# Mutating a minibinder against a DUF1573 protein

The target is a DUF1573 domain-containing protein from Chitinophagia, and the sequence used here may be one domain of it. The binding site consists mostly of loops, with nonpolar side chains among polar and charged ones.

Target sequence: MKKIIAIASAALLLAAACKQTPSVPATDAAGQTVDATALVTAPADTVTYDTTTFTTIEWIDPIEKELGKLVPGKEIEITWRFRNSGQLPLIIENVGATCGCTIPEKPEQPFAPGQTGTIRAKFNGSGSGFILKQVFVTANTKPSREHTLVFKAEVTDKK

Starting binder, 64 residues: SMAERLRRFFAQYFRYIRDRGASPGMVRNILRIYEQYREYLPEELEELYREVREKYREELPELQ

Here is the predicted structure of the unmutated complex.
Amino acid sequence: MKKIIAIASAALLLAAACKQTPSVPATDAAGQTVDATALVTAPADTVTYDTTTFTTIEWIDPIEKELGKLVPGKEIEITWRFRNSGQLPLIIENVGATCGCTIPEKPEQPFAPGQTGTIRAKFNGSGSGFILKQVFVTANTKPSREHTLVFKAEVTDKK
Amino acid sequence: SMAERLRRFFAQYFRYIRDRGASPGMVRNILRIYEQYREYLPEELEELYREVREKYREELPELQ
Repeated sequence: MKKIIAIASAALLLAAACKQTPSVPATDAAGQTVDATALVTAPADTVTYDTTTFTTIEWIDPIEKELGKLVPGKEIEITWRFRNSGQLPLIIENVGATCGCTIPEKPEQPFAPGQTGTIRAKFNGSGSGFILKQVFVTANTKPSREHTLVFKAEVTDKK
Repeated sequence: SMAERLRRFFAQYFRYIRDRGASPGMVRNILRIYEQYREYLPEELEELYREVREKYREELPELQ
């Protein structure tokens, strides 16, 4: 009858399925050899850049800025200073933002080793209450080509 | 070596600029940086350098 099948088969099969699922993770965690081959680096479908032409960047200013209270609709400028801390020229490939309310300005580039530069962004003061805005910088830098600059504020008439 | 990394850098970006183009400001600056290193770099880069300068002769009149 169906009742006998539901009790014995379902419970035991579920337990077996659970055991089978962990086998893959156990294989991945099996021994230091798997760990050595576990692709501590990015997966194969992730683009692996030739870093021989990459430099390093050092952010002089904090990449996350707290601006406090901003006047609604009043434009402000936010800046992030950086230095090319590596041995090759620094190329700023792209500077973007999440919305049209924030307009980034690409600096005059490339930057020689040791040279400083500034990422500038203008915020139009749109919105109300707490805001978080992001400026994205892509450059020939290691270990990451991607840099996310952030500013946080409260857009309010109240002082 | 550093010279080999610089050679790869300039070869890559000069070919890119020759074939795809770039903003005049970027081109001016990369050429200026190259000029600081050119005495340490192989002569083969001079041809690419000249091609890039010629491509931007009208947009960057300060280049001869």

All structures and binding outcomes here are computational estimates, and none has been measured.

At the start, the binder's first helix meets target T52 to F54, Q87 to P89 and I91. Its second helix also meets target P89 and I91, along with E108 to P110 and A112. Each candidate makes one mutation in the reference, the best binder so far.

## I to L at position 33

In this candidate, I to L at position 33 is predicted to render the binder stickier toward the target. On the second helix, leucine keeps isoleucine's contacts with target P89 and P110 but gives up A112.

Contacts also change elsewhere. Binder L6 reaches target P89, and binder R5 and M26 gain hydrogen bonds to target Q87 and E108. Binder R5 and N29 lose theirs to the backbone of target T52 and Q109, and binder I30 leaves target P110. Moving the side chain's branch point may let the helices settle differently. This candidate becomes the reference.

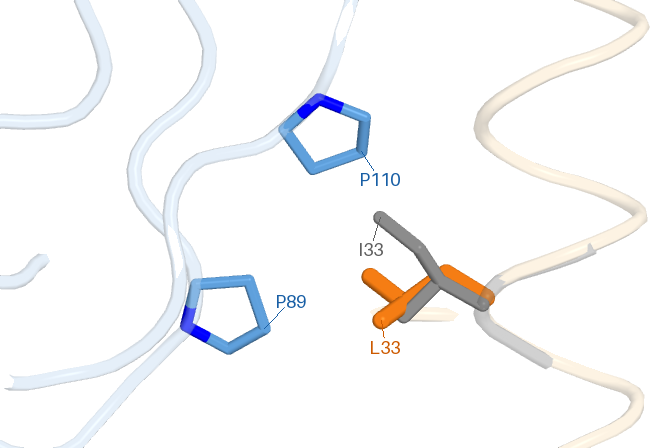
I to L at position 33 beside target P89 and P110, with the old side chain gray, the new one orange and target residues blue. Each close-up shows one of several predicted models, with close polar atoms joined by dashes; the discussion ignores those that don't recur across predictions.

## S to E at position 23

S to E at position 23 likely makes a looser binder than the reference, by prediction. The serine, in a loop, grazes target K106 and E108, whereas glutamate finds no steady partner. Its negative charge may be unwelcome near target E108. Serine stays.

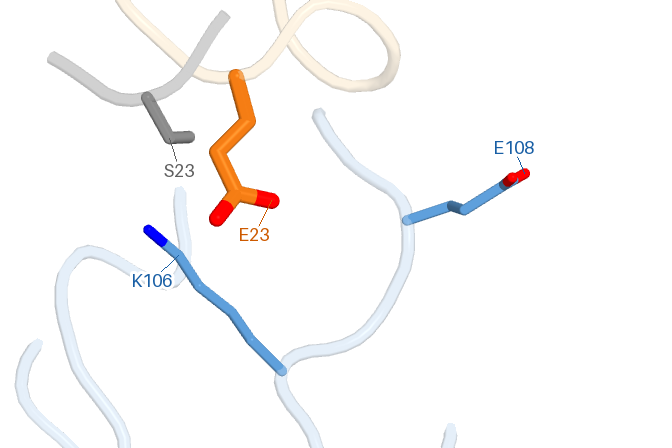
S to E at position 23, with target K106 and E108.

## M to A at position 2

With M to A at position 2 in place, the binder is expected to bind worse. Methionine, on the first helix, rests against target Q87. Alanine, probably too short to reach, makes no lasting contact, and the binder shifts on the target. The reference stands.

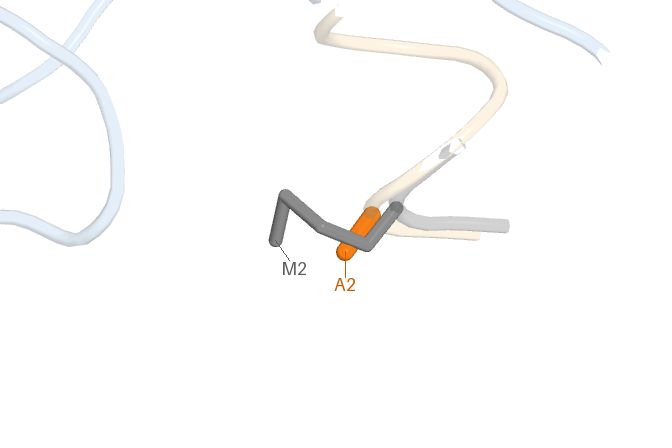
M to A at position 2, with no target residue near enough to draw.

## L to A at position 33

Once L to A at position 33 is made, the modelled binder holds the target far more loosely. Leucine lies against target P89 and P110, but with alanine the binder cannot be placed reliably. A lone methyl group probably cannot cover the two proline rings. Leucine is kept.

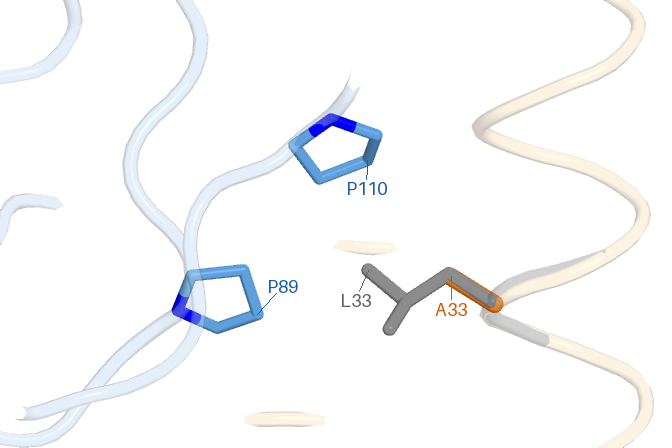
L to A at position 33, overlaid on the reference pose beside target P89 and P110.

## R to Q at position 8

Once R to Q at position 8 is in the sequence, predicted affinity is lower. This first-helix arginine brushes target D50, T52 and T53, while glutamine brushes only the threonines. Binder Y13 gains target N140, and binder L6 loses target P89. Removing a positive charge near the acidic D50 may explain the cost, and arginine stays.

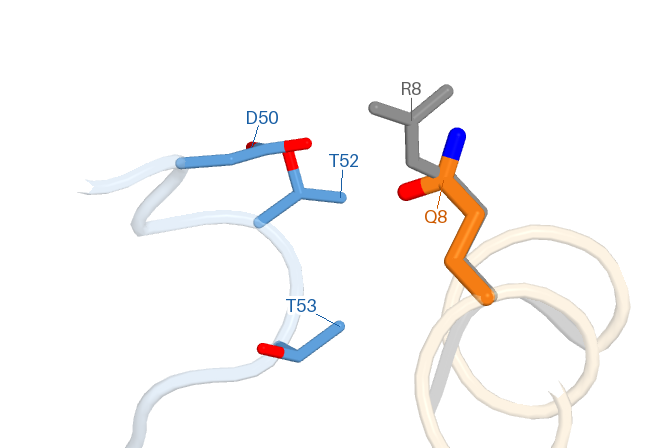
R to Q at position 8, with target D50, T52 and T53.

## R to Y at position 5

R to Y at position 5 renders the modelled binder less sticky. From the first helix, arginine hydrogen-bonds to target Q87 and leans on L88, despite the nearby positive charge of target K142. Tyrosine removes that like-charge pairing and contacts target T52 and L88, but loses the hydrogen bond, which may matter more. The reference is unchanged.

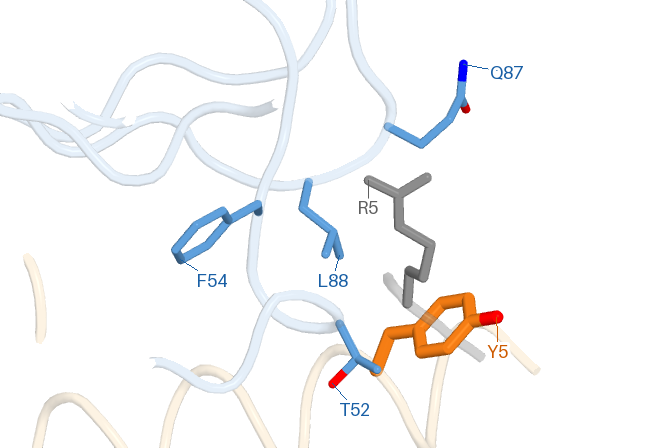
R to Y at position 5, with target T52, F54, Q87 and L88.

## F to T at position 9

F to T at position 9 is predicted to make a much looser binder. This first-helix phenylalanine sits against target T53, P89 and I91, and with threonine no dependable binding arrangement emerges. A small, partly polar side chain seems a poor match for this largely nonpolar patch. Phenylalanine remains.

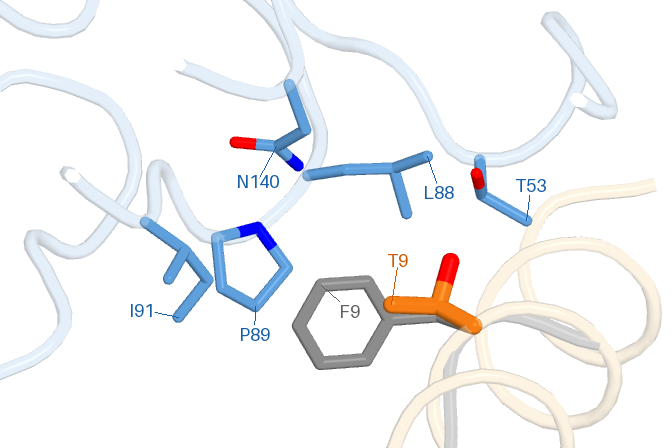
F to T at position 9, overlaid on the reference pose beside target T53, L88, P89, I91 and N140.

## I to L at position 30

With I to L at position 30 in place, the binder is expected to bind better. Isoleucine, on the second helix, only skims target I91, whereas leucine settles against target P110. Binder M26 trades its backbone hydrogen bond to target E108 for packing against I91, E108 and Q109. The two side chains are isomers, so the gain probably comes from shape. The new reference carries L30 and L33.

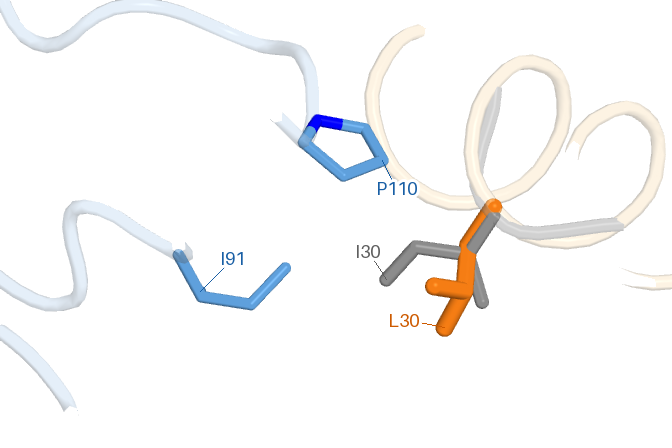
I to L at position 30, with target I91 and P110.

## M to A at position 2, with L30 present

Once M to A at position 2 is made in this reference, computed binding is far looser. Methionine now contacts target Q87 and L88. With alanine the binder moves, position 2 meets target A11 instead, and binder M26 loses target Q109. The long side chain may help hold the binder in register, and it is retained.

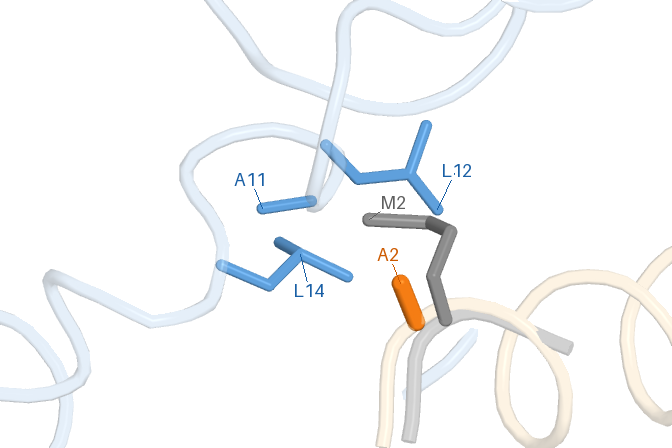
M to A at position 2, with target A11, L12 and L14.

## R to F at position 5

With R to F at position 5 in the sequence, predicted affinity is much lower. Here arginine hydrogen-bonds to the backbone of target T52 and lies along L88. Phenylalanine leaves the binder's placement uncertain. As with tyrosine, a ring appears unable to replace arginine's flexible reach and hydrogen bonding. Arginine stays.

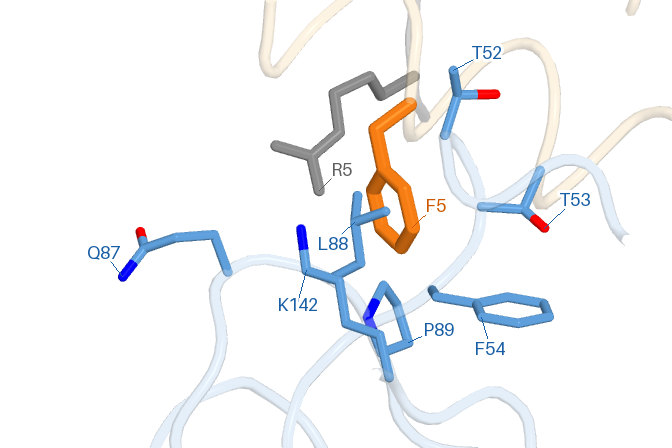
R to F at position 5, overlaid on the reference pose beside target T52 to F54, Q87 to P89 and K142.

## Y to L at position 13

In this candidate, Y to L at position 13 is predicted to leave the binder far less sticky. The first-helix tyrosine presses on target I91 and hydrogen-bonds to E93. Leucine is shorter and lacks a hydroxyl, which may be why no reliable complex is found. Tyrosine is kept.

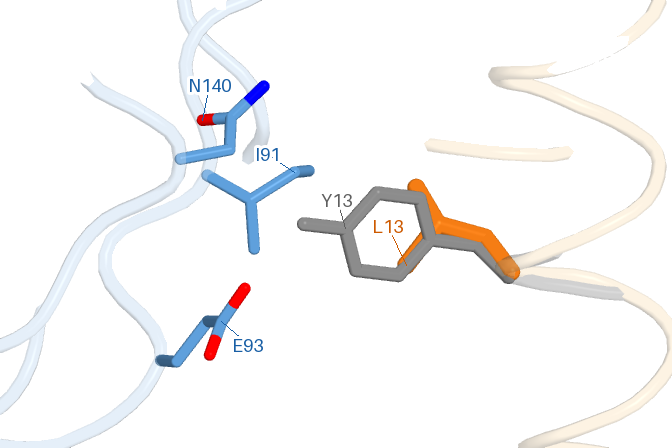
Y to L at position 13, overlaid on the reference pose beside target I91, E93 and N140.

## F to K at position 9

F to K at position 9 makes the modelled binder much looser than the reference. Phenylalanine covers target P89 and I91, while the lysine candidate has no well-defined placement. Burying a charge against these nonpolar residues is probably costly. The mutation is dropped.

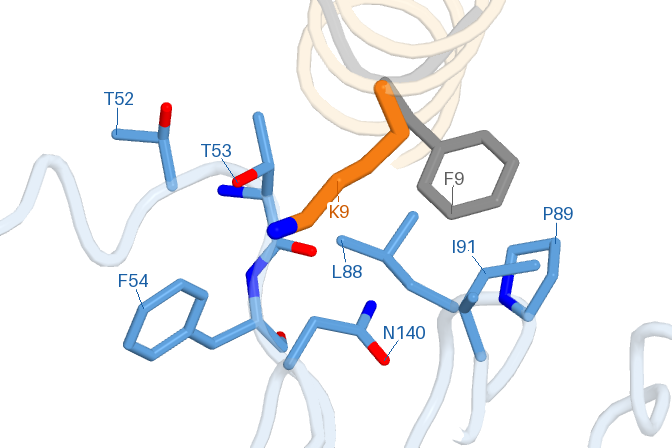
F to K at position 9, overlaid on the reference pose beside target T52 to F54, L88, P89, I91 and N140.

## F to L at position 9

With F to L at position 9 in place, the binder is expected to bind about the same. Leucine keeps target I91 and exchanges P89 for T53. Binder R8 gains a salt bridge to target D50, while binder M26 loses target I91 and Q109. Nonpolar bulk thus seems sufficient here without an aromatic ring. With no clear gain, the reference keeps phenylalanine.

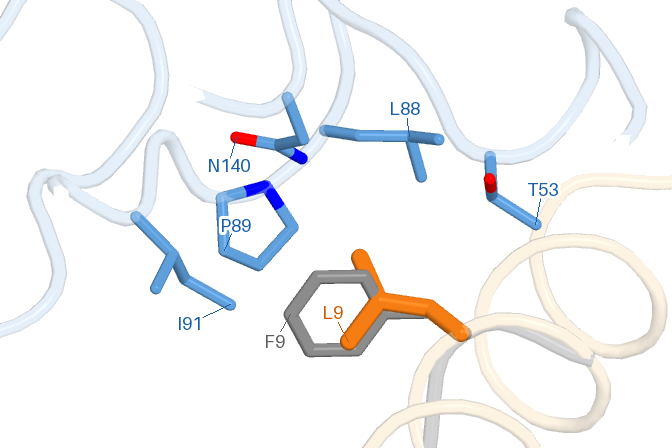
F to L at position 9, with target T53, L88, P89, I91 and N140.

## M to Q at position 2

Once M to Q at position 2 is made, the binder is predicted to bind more loosely. Methionine's packing against target Q87 and L88 gives way to a hydrogen bond to the Q87 backbone. The binder shifts, and its R5 is no longer close to target K142. These changes apparently do not repay the lost nonpolar contact, so methionine stays.

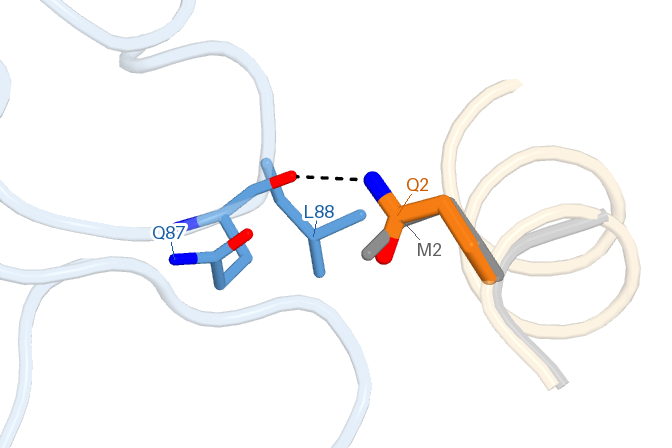
M to Q at position 2, with target Q87 and L88.

## G to K at position 25

Once G to K at position 25 is in the sequence, predicted affinity is much higher. Glycine, on the second helix, hardly reaches target E108. Lysine lies against it, and the binder repositions. A positive side chain plausibly suits this acidic neighbour, although no salt bridge is seen, and replacing glycine may also steady the helix. K25 joins L30 and L33 in the reference.

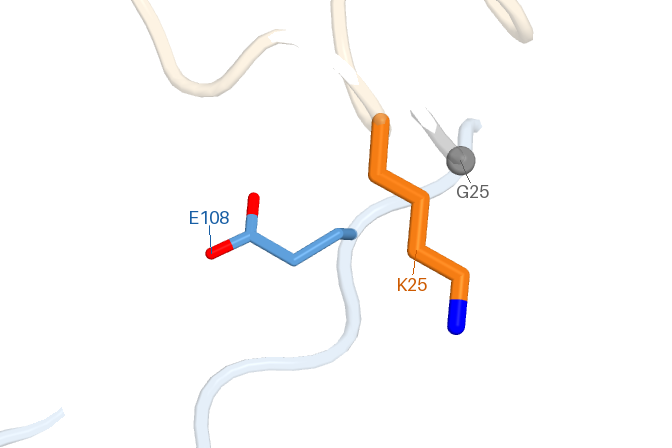
G to K at position 25, with target E108.

## F to N at position 9

F to N at position 9 renders the modelled binder far less sticky. Phenylalanine contacts target T53, P89 and I91, but asparagine yields no trustworthy arrangement. Its polar amide is presumably a poor cover for this patch. The reference stands.

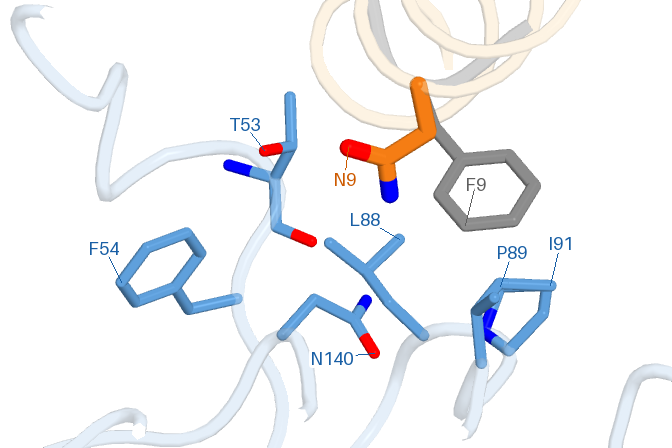
F to N at position 9, overlaid on the reference pose beside target T53, F54, L88, P89, I91 and N140.

## L to I at position 30

L to I at position 30, restoring the starting residue, is predicted to make a much looser binder. Leucine now only brushes target I91 and P110, while isoleucine sits more firmly against I91. The binder shifts: its N29 gains target P110, its R5 loses a hydrogen bond to the backbone of target F54, and its M26 loses target Q109. The local contacts do not explain the drop, so the cost may lie in the wider rearrangement. Leucine stays.

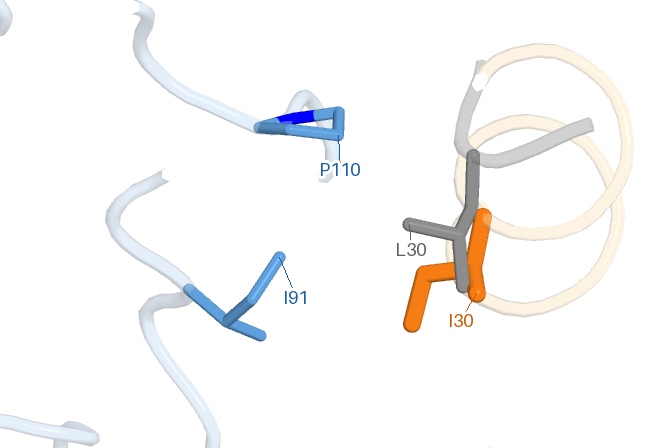
L to I at position 30, with target I91 and P110.

## Y to F at position 13

With Y to F at position 13 in place, the binder is expected to bind far worse. The ring still meets target I91, but both the packing and the hydrogen bond with target E93 disappear. Only the hydroxyl has been removed, which suggests that its bond to E93 matters greatly. Tyrosine remains.

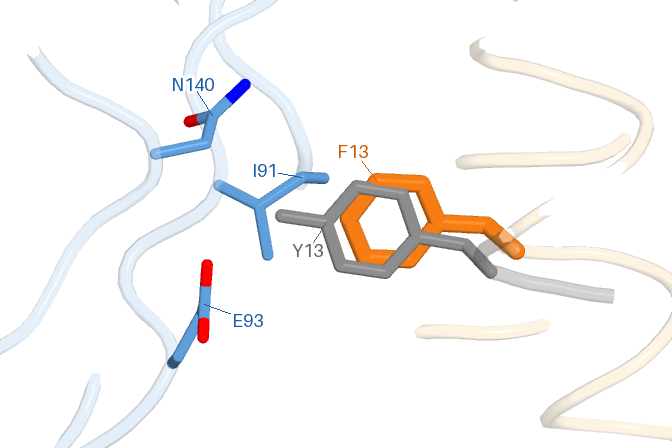
Y to F at position 13, with target I91, E93 and N140.

## The resulting design

The best design combines G to K at position 25 with I to L at positions 30 and 33. It is predicted to bind far better than the start, and its interface is modelled with confidence.

Final sequence: SMAERLRRFFAQYFRYIRDRGASPKMVRNLLRLYEQYREYLPEELEELYREVREKYREELPELQ

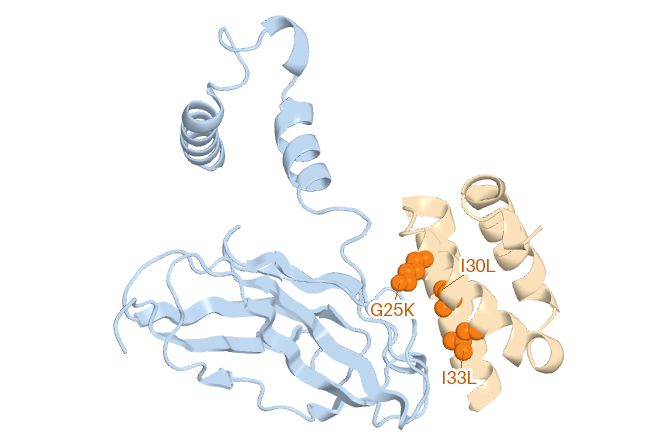
The final complex, with the target pale blue, the binder pale orange and the side chains that differ from the start as orange spheres.

## What this target wants from a binder

On the first helix, the predictions favor a bulky nonpolar residue at position 9, phenylalanine or leucine, against the patch around target I91. They favor tyrosine at position 13, with its hydroxyl bonded to target E93. Methionine is preferred at position 2 beside target Q87, arginine at position 5 for hydrogen bonds to target T52, F54 and Q87, and arginine at position 8 near target D50.

On the second helix, they favor lysine at position 25 beside target E108, leucine at position 33 over target P89 and P110, and leucine rather than isoleucine at position 30.

The predictions argue against polar or charged residues at position 9, losing the hydroxyl at position 13, and aromatic rings at position 5. They also disfavor alanine at positions 2 or 33, glutamine at positions 2 or 8, and glutamate at position 23 near target E108.